Editing a minibinder against the Haemonchus 15 kDa excretory/secretory protein

The target was the 15 kDa excretory/secretory protein of Haemonchus.

Target sequence: MFFAFAVLLIALATREAYGESQLNTKFILGSGNQVMFENINKEYNTHLKWDDDLAAKAMVEAVRPHYRLLWNTGDYFTIRNDKLFTKRYVGPLEEKVRLVLLNPFKKYADKLRQLPEGTTYGCNGFFDTDTMPNDNYLYVACVYNIPN

Starting binder sequence: MSKKEKNTNLIAQEALKVFKSERKKNGGKVNEIAAESFKKEVEQDLAKYPDNEELKEILKEVKKLQ

All structures and outcomes here were computed, with a prediction rather than an assay settling each comparison.

1. The N31L, S37M mutant was predicted to bind less tightly than the starting design, the first running best. In the binder's loop, N31 had hydrogen-bonded to the backbone of target L69, which a leucine side chain cannot do. S37, on helix 2, had only grazed target H66 and Y67. The mutant could not be placed reliably, so the lost bond was only a possible cause.

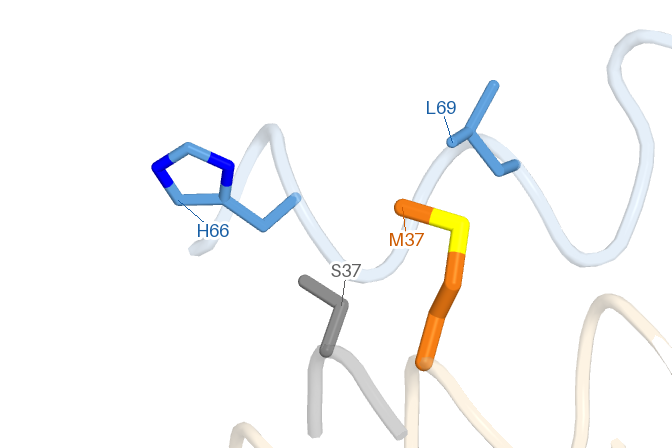
Binder edit S37M with target H66 and L69, showing the old side chain in gray, the new one in orange and target residues in blue. Each close-up shows one of several predicted models, with close polar atoms joined by dashes; the text goes by what most predictions agree on, which may be fewer bonds.

2. With K3R and E22I introduced on helix 1, predicted affinity fell. Binder K3 had rested against target D130, and E22 had formed a salt bridge with target K57. Arginine kept its position's charge while isoleucine did not, making E22I the likelier culprit, although the new contacts were uncertain.

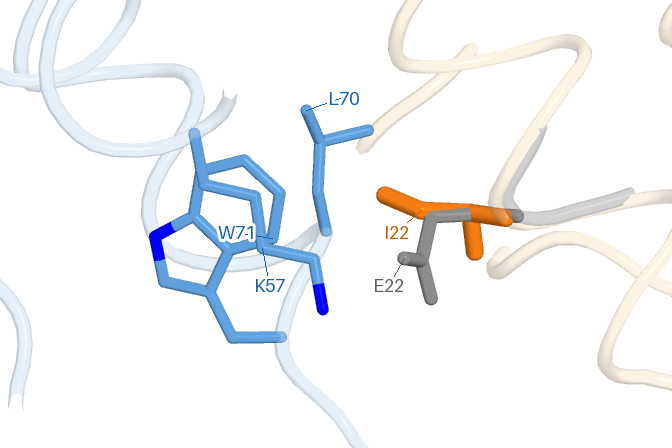
Binder edit E22I with target K57, L70 and W71.

3. The V18Y, E22Y mutant underperformed the running best in the prediction. On helix 1, V18 had nestled among target A56, K57, V60 and W71. No dependable pose emerged, but one tyrosine may have crowded that patch, and the other lacked the charge to pair with target K57.

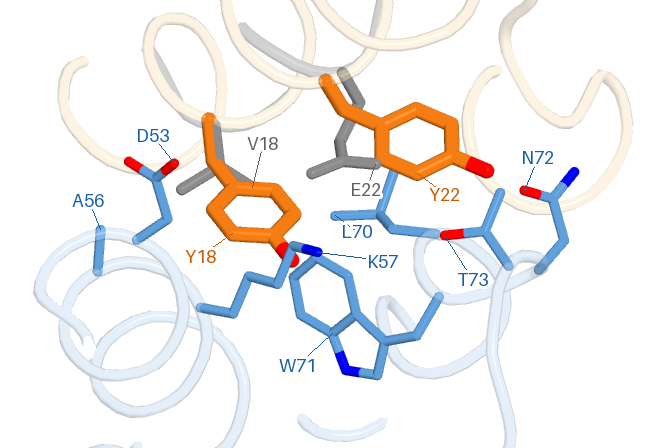
Binder edits V18Y and E22Y with target D53, A56, K57 and W71.

4. Following E22H and N31S, the binder was expected to bind less tightly. Histidine, being mostly neutral, was probably a poor partner for target K57, and serine may have been too short to reach the backbone of target L69. The modelled complex was too uncertain to confirm either idea.

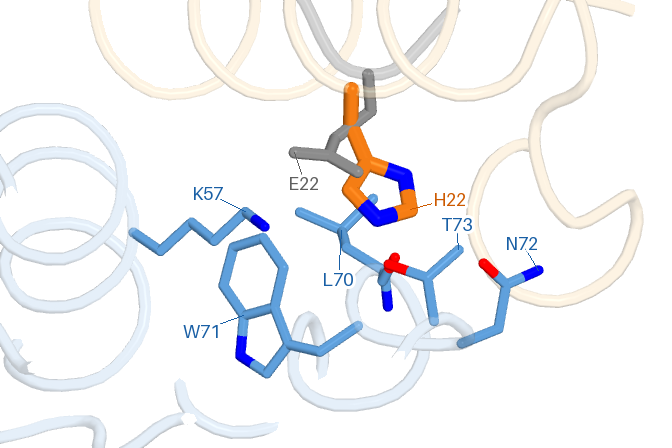
Binder edit E22H with target K57, L70 and W71.

5. The V18A, A34V mutant had weaker predicted binding than the running best and no trustworthy placement. Alanine offered less nonpolar surface to the patch around target V60. On helix 2, valine added a branch where A34 had lain against target L69 and L70. Either a gap or crowding could have been responsible.

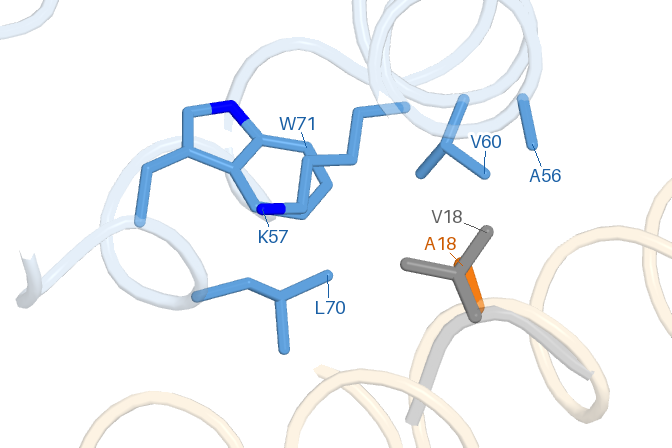
Binder edit V18A with target A56, K57, V60 and W71.

6. With N7D and F19L introduced on helix 1, computed affinity dropped. Binder N7 had touched target F126 and hydrogen-bonded to D128, while binder F19 had leaned on target L70. The new contacts were unresolved, but aspartate plausibly repelled target D128, and leucine lacked the broad face of the ring.

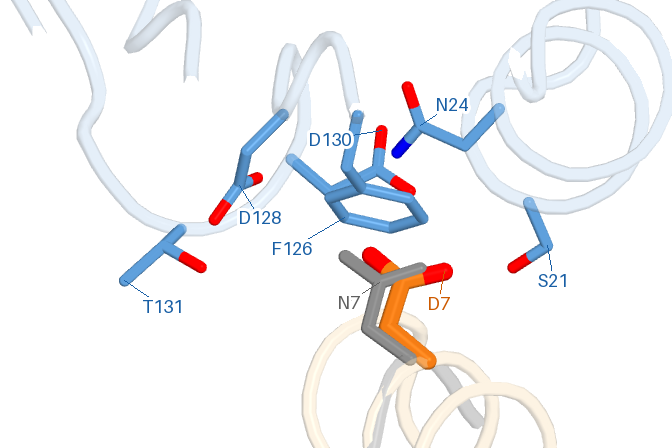
Binder edit N7D with target F126, D128 and D130.

7. Assessed with A15G and N26G, the binder fell short of the running best in the prediction. Its A15 had contacted target V60 and Y67, whereas N26 had only brushed target N72 and T73. Two flexible glycines may have loosened helix 1, though there was no reliable complex to inspect.

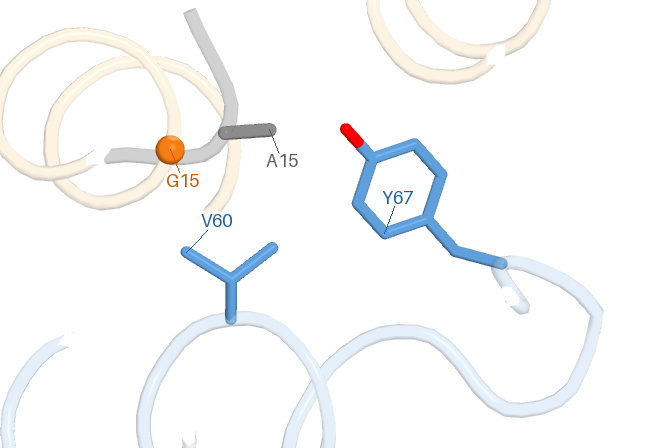
Binder edit A15G with target V60 and Y67.

8. Following N7Q and S37E, weaker binding was expected. Glutamine kept the amide but extended it by one carbon, perhaps spoiling the hydrogen bond to target D128. Glutamate brought bulk and charge near target H66 and Y67. Where either side chain settled remained unclear.

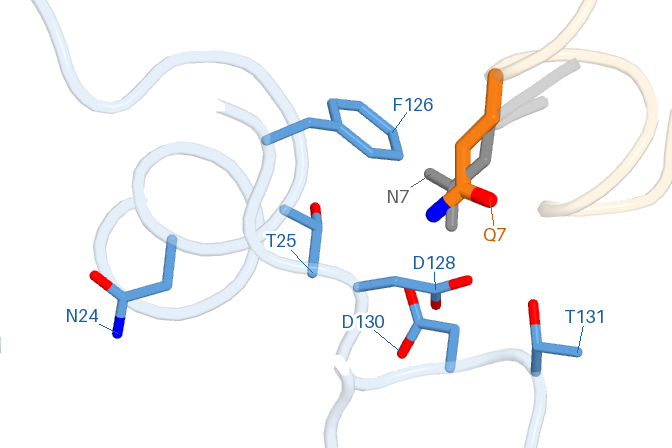
Binder edit N7Q with target F126, D128 and D130.

9. The E14L, N26Q mutant was predicted to bind less tightly than the running best, still the starting design. On helix 1, E14 had lain against target I28 and M59, while N26 was peripheral. Leucine might have seemed suited to those nonpolar neighbours, and without a credible pose the contacts did not explain the loss.

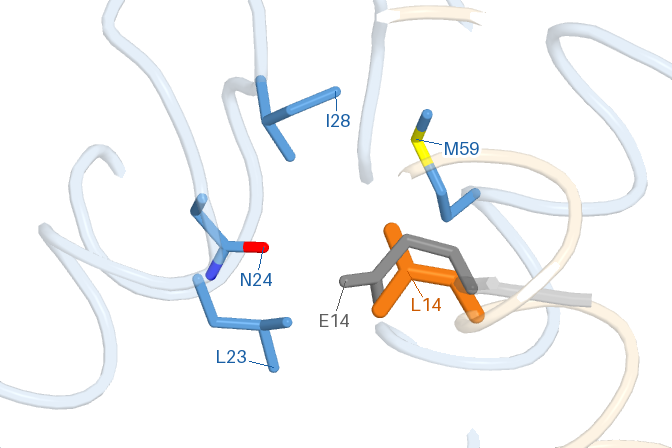
Binder edit E14L with target I28 and M59.

10. With Q13E and E41D introduced, predicted affinity rose sharply. Binder position 13, on helix 1, had no lasting target contact before or after. On helix 2, D41 kept the salt bridge to target R64, the hydrogen bond to H66 and the packing against Y67, and added a hydrogen bond to Y67. Binder F19 also gained contact with target Y67, although V18 lost target W71 and D45 lost its bridge to target R64. The shorter acid probably fitted this polar cluster better, but neither edit was tested alone. Both were carried forward in the new running best.

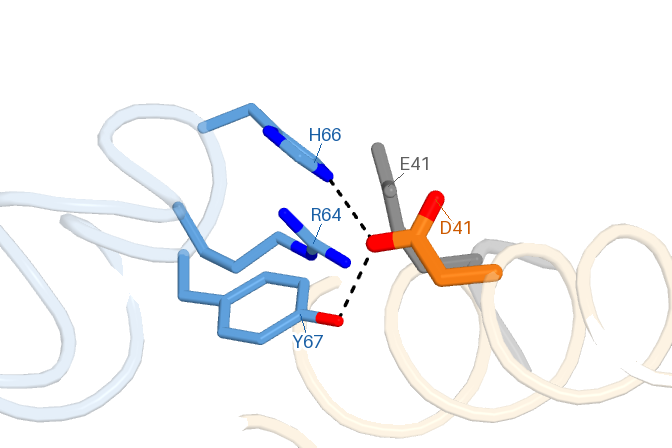
Binder edit E41D with target R64, H66 and Y67.

11. The A15F, F38D mutant underperformed the new running best by a wide predicted margin. F15 pressed against target V60 and Y67, which alanine had only skimmed in that design. On helix 2, D38 still met target Y67, added R68 and L70, and hydrogen-bonded to the R68 backbone. However, the binder shifted, and its K4, N7 and F19 lost target T131, F126 and Y67, respectively. The new contacts apparently did not repay that displacement.

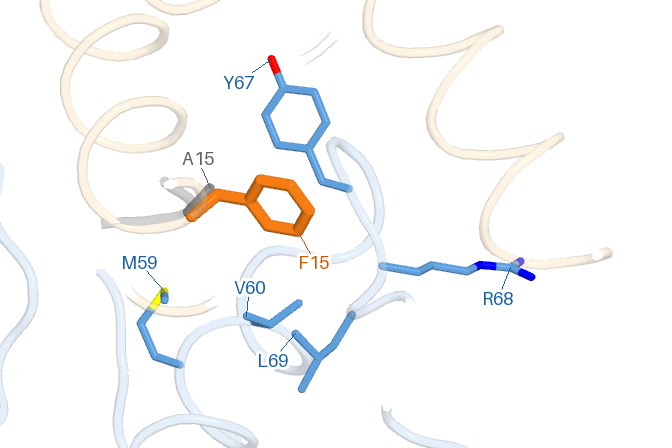
Binder edit A15F with target M59, V60 and Y67.

12. Following I11V and V18S, the binder was expected to hold the target less tightly. On helix 1, I11 had contacted target R64 and F126, whereas V11 met M59 and V63. S18 gave up valine's packing against target A56 and V60 and scarcely reached K57. The binder moved, gaining a salt bridge from K4 to target D130 but separating N7 from target F126. Both edited positions may have needed their nonpolar bulk to seat the helix.

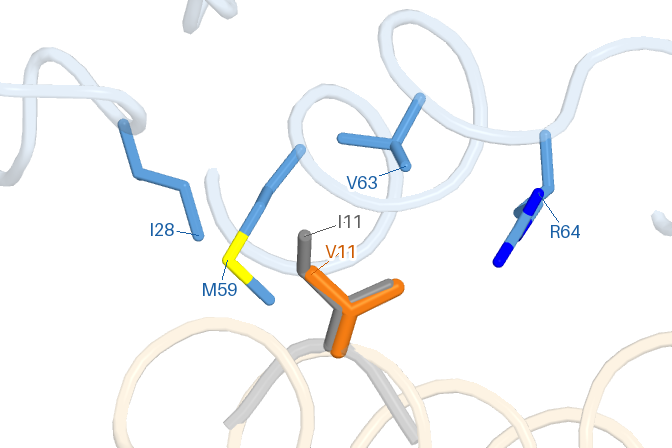
Binder edit I11V with target M59, V63 and R64.

13. The I11E, A34I mutant was predicted to bind far less tightly than the running best. Binder I11 had lain against target R64 and F126, and A34 against target L70. No convincing arrangement was found. Burying a carboxylate may have been costly even near an arginine, and isoleucine may have crowded the target loop.

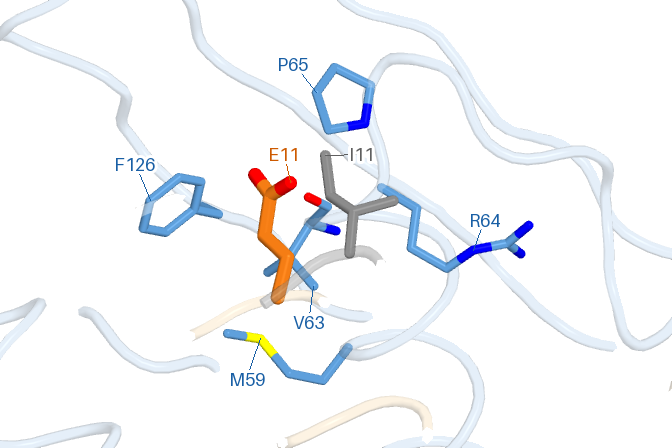
Binder edit I11E with target V63, R64 and F126.

14. With E14K and A34L introduced, computed affinity fell steeply. Lysine reversed the binder's charge beside target I28 and M59, and leucine again enlarged the side chain facing target L70. The pose was undetermined. All three larger residues tried at binder position 34 had accompanied losses, suggesting limited room, though each came with a second edit.

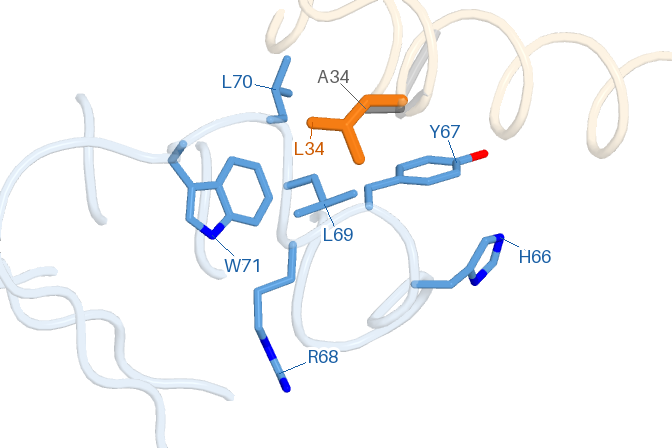
Binder edit A34L with target Y67, L69 and L70.

15. Assessed with E14Y and A34S, the binder outperformed the running best in the prediction. Y14 retained target I28 and M59, reached A56 and hydrogen-bonded to N124. S34 left target L70 and only lightly met Y67 and L69. Tyrosine plausibly suited its site by combining a ring for packing with a hydroxyl for bonding, a pairing that leucine and lysine lacked. Its contribution was not isolated, and both edits passed into the new running best.

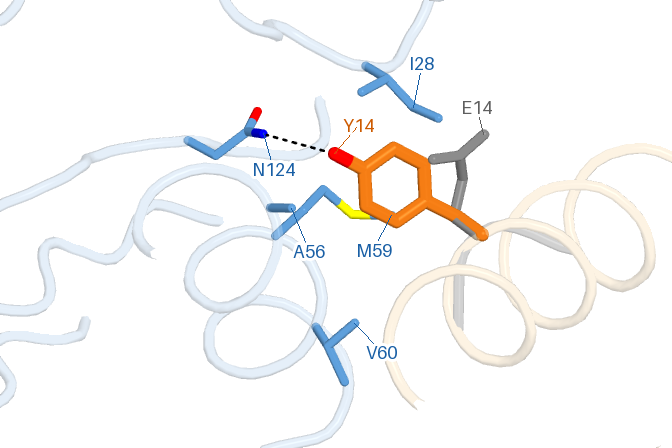
Binder edit E14Y with target I28, A56, M59 and N124.

16. Following K25L and N31H, looser binding was expected. On helix 1, K25 had formed a salt bridge with target D53 while lying near the like charge of target K57, whereas L25 made no persistent contact. The loop edit exchanged a glancing contact with target W71 for one with T73, and binder N7 lost its bond to target D128. The salt bridge may have been worth more than relief from repulsion.

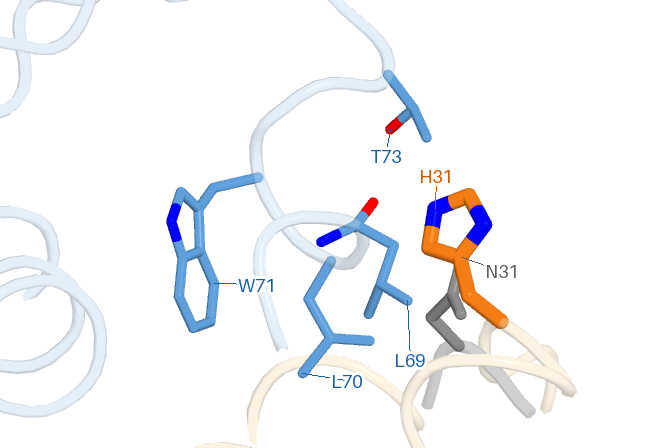
Binder edit N31H with target L69, W71 and T73.

17. The F19T, S34A mutant had much weaker predicted binding than the running best. T19 lost the ring's contact with target Y67 and hardly reached L70, while A34 settled against target L69 and L70. Despite gains elsewhere, binder D41 lost its salt bridge to target R64, and N7 its bond to target D128. Since alanine had served in earlier running bests, removing the ring seemed the likelier cause.

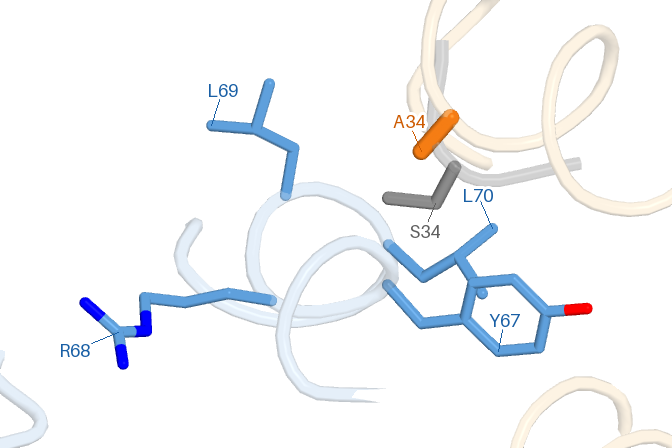
Binder edit S34A with target Y67, L69 and L70.

18. With K4Q and N7W introduced on helix 1, modelled affinity declined. Q4 lost lysine's contact with target T131. W7 spread across target F27, F126, D128 and D130 but lacked asparagine's hydrogen bond to D128. A well-placed polar group may have mattered more than broad coverage of this partly acidic surface.

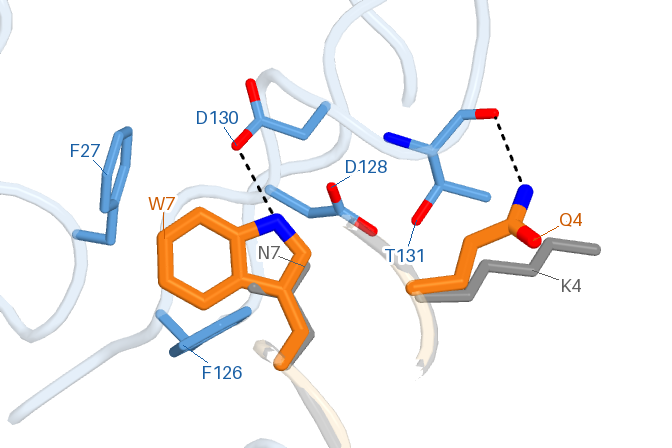
Binder edits N7W and K4Q with target F27, F126, D128, D130 and T131.

19. The F19L, S37Q mutant fell far below the running best in the prediction. Both original side chains had rested on target Y67. In a shifted pose, L19 met target W71 instead, while Q37 contacted target L70 and W71 and hydrogen-bonded to the N72 backbone. Binder V18 lost target V60, and D41 lost its salt bridge to target R64. Leaving Y67 for the neighbouring loop appeared to unsettle the wider interface.

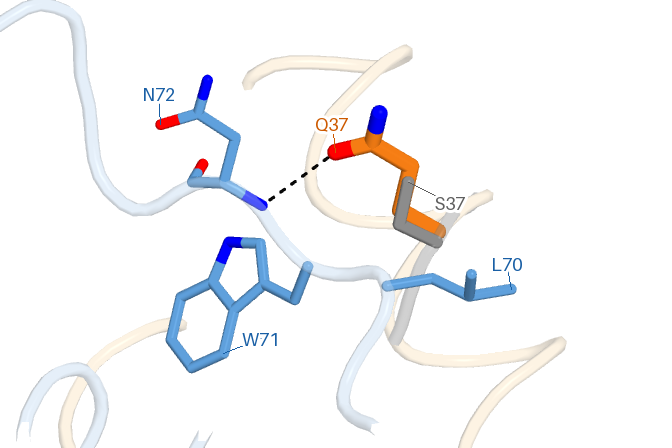
Binder edit S37Q with target L70, W71 and N72.

The overall best was mutant 15, carrying Q13E, E14Y, A34S and E41D. It was predicted to bind far better than the starting design, with a confidently modelled interface.

Final binder sequence: MSKKEKNTNLIAEYALKVFKSERKKNGGKVNEISAESFKKDVEQDLAKYPDNEELKEILKEVKKLQ

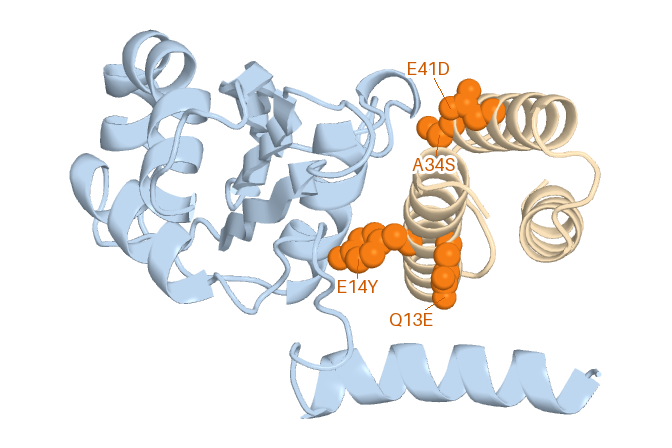
The whole final complex, with the target in pale blue, the binder in pale orange and the side chains changed by Q13E, E14Y, A34S and E41D as orange spheres.

Because edits came in pairs, preferences at single positions remained inferences. Along binder helix 1, the predictions favored a short amide at 7 for target D128, isoleucine at 11 for target V63, R64 and F126, tyrosine at 14 for target I28, M59 and N124, and valine at 18 for target A56 and V60. They also favored keeping an acid at 22 and a base at 25, opposite target K57 and D53.

Around target Y67, the predictions favored aromatic rings at binder positions 19 and 38, a small serine at 37, and a short acid at 41 that also engaged target R64 and H66. They disfavored bulk at binder positions 15, 34 and 37, acids at 7 and 11, and new contacts gained at the price of shifting the binder from its seat.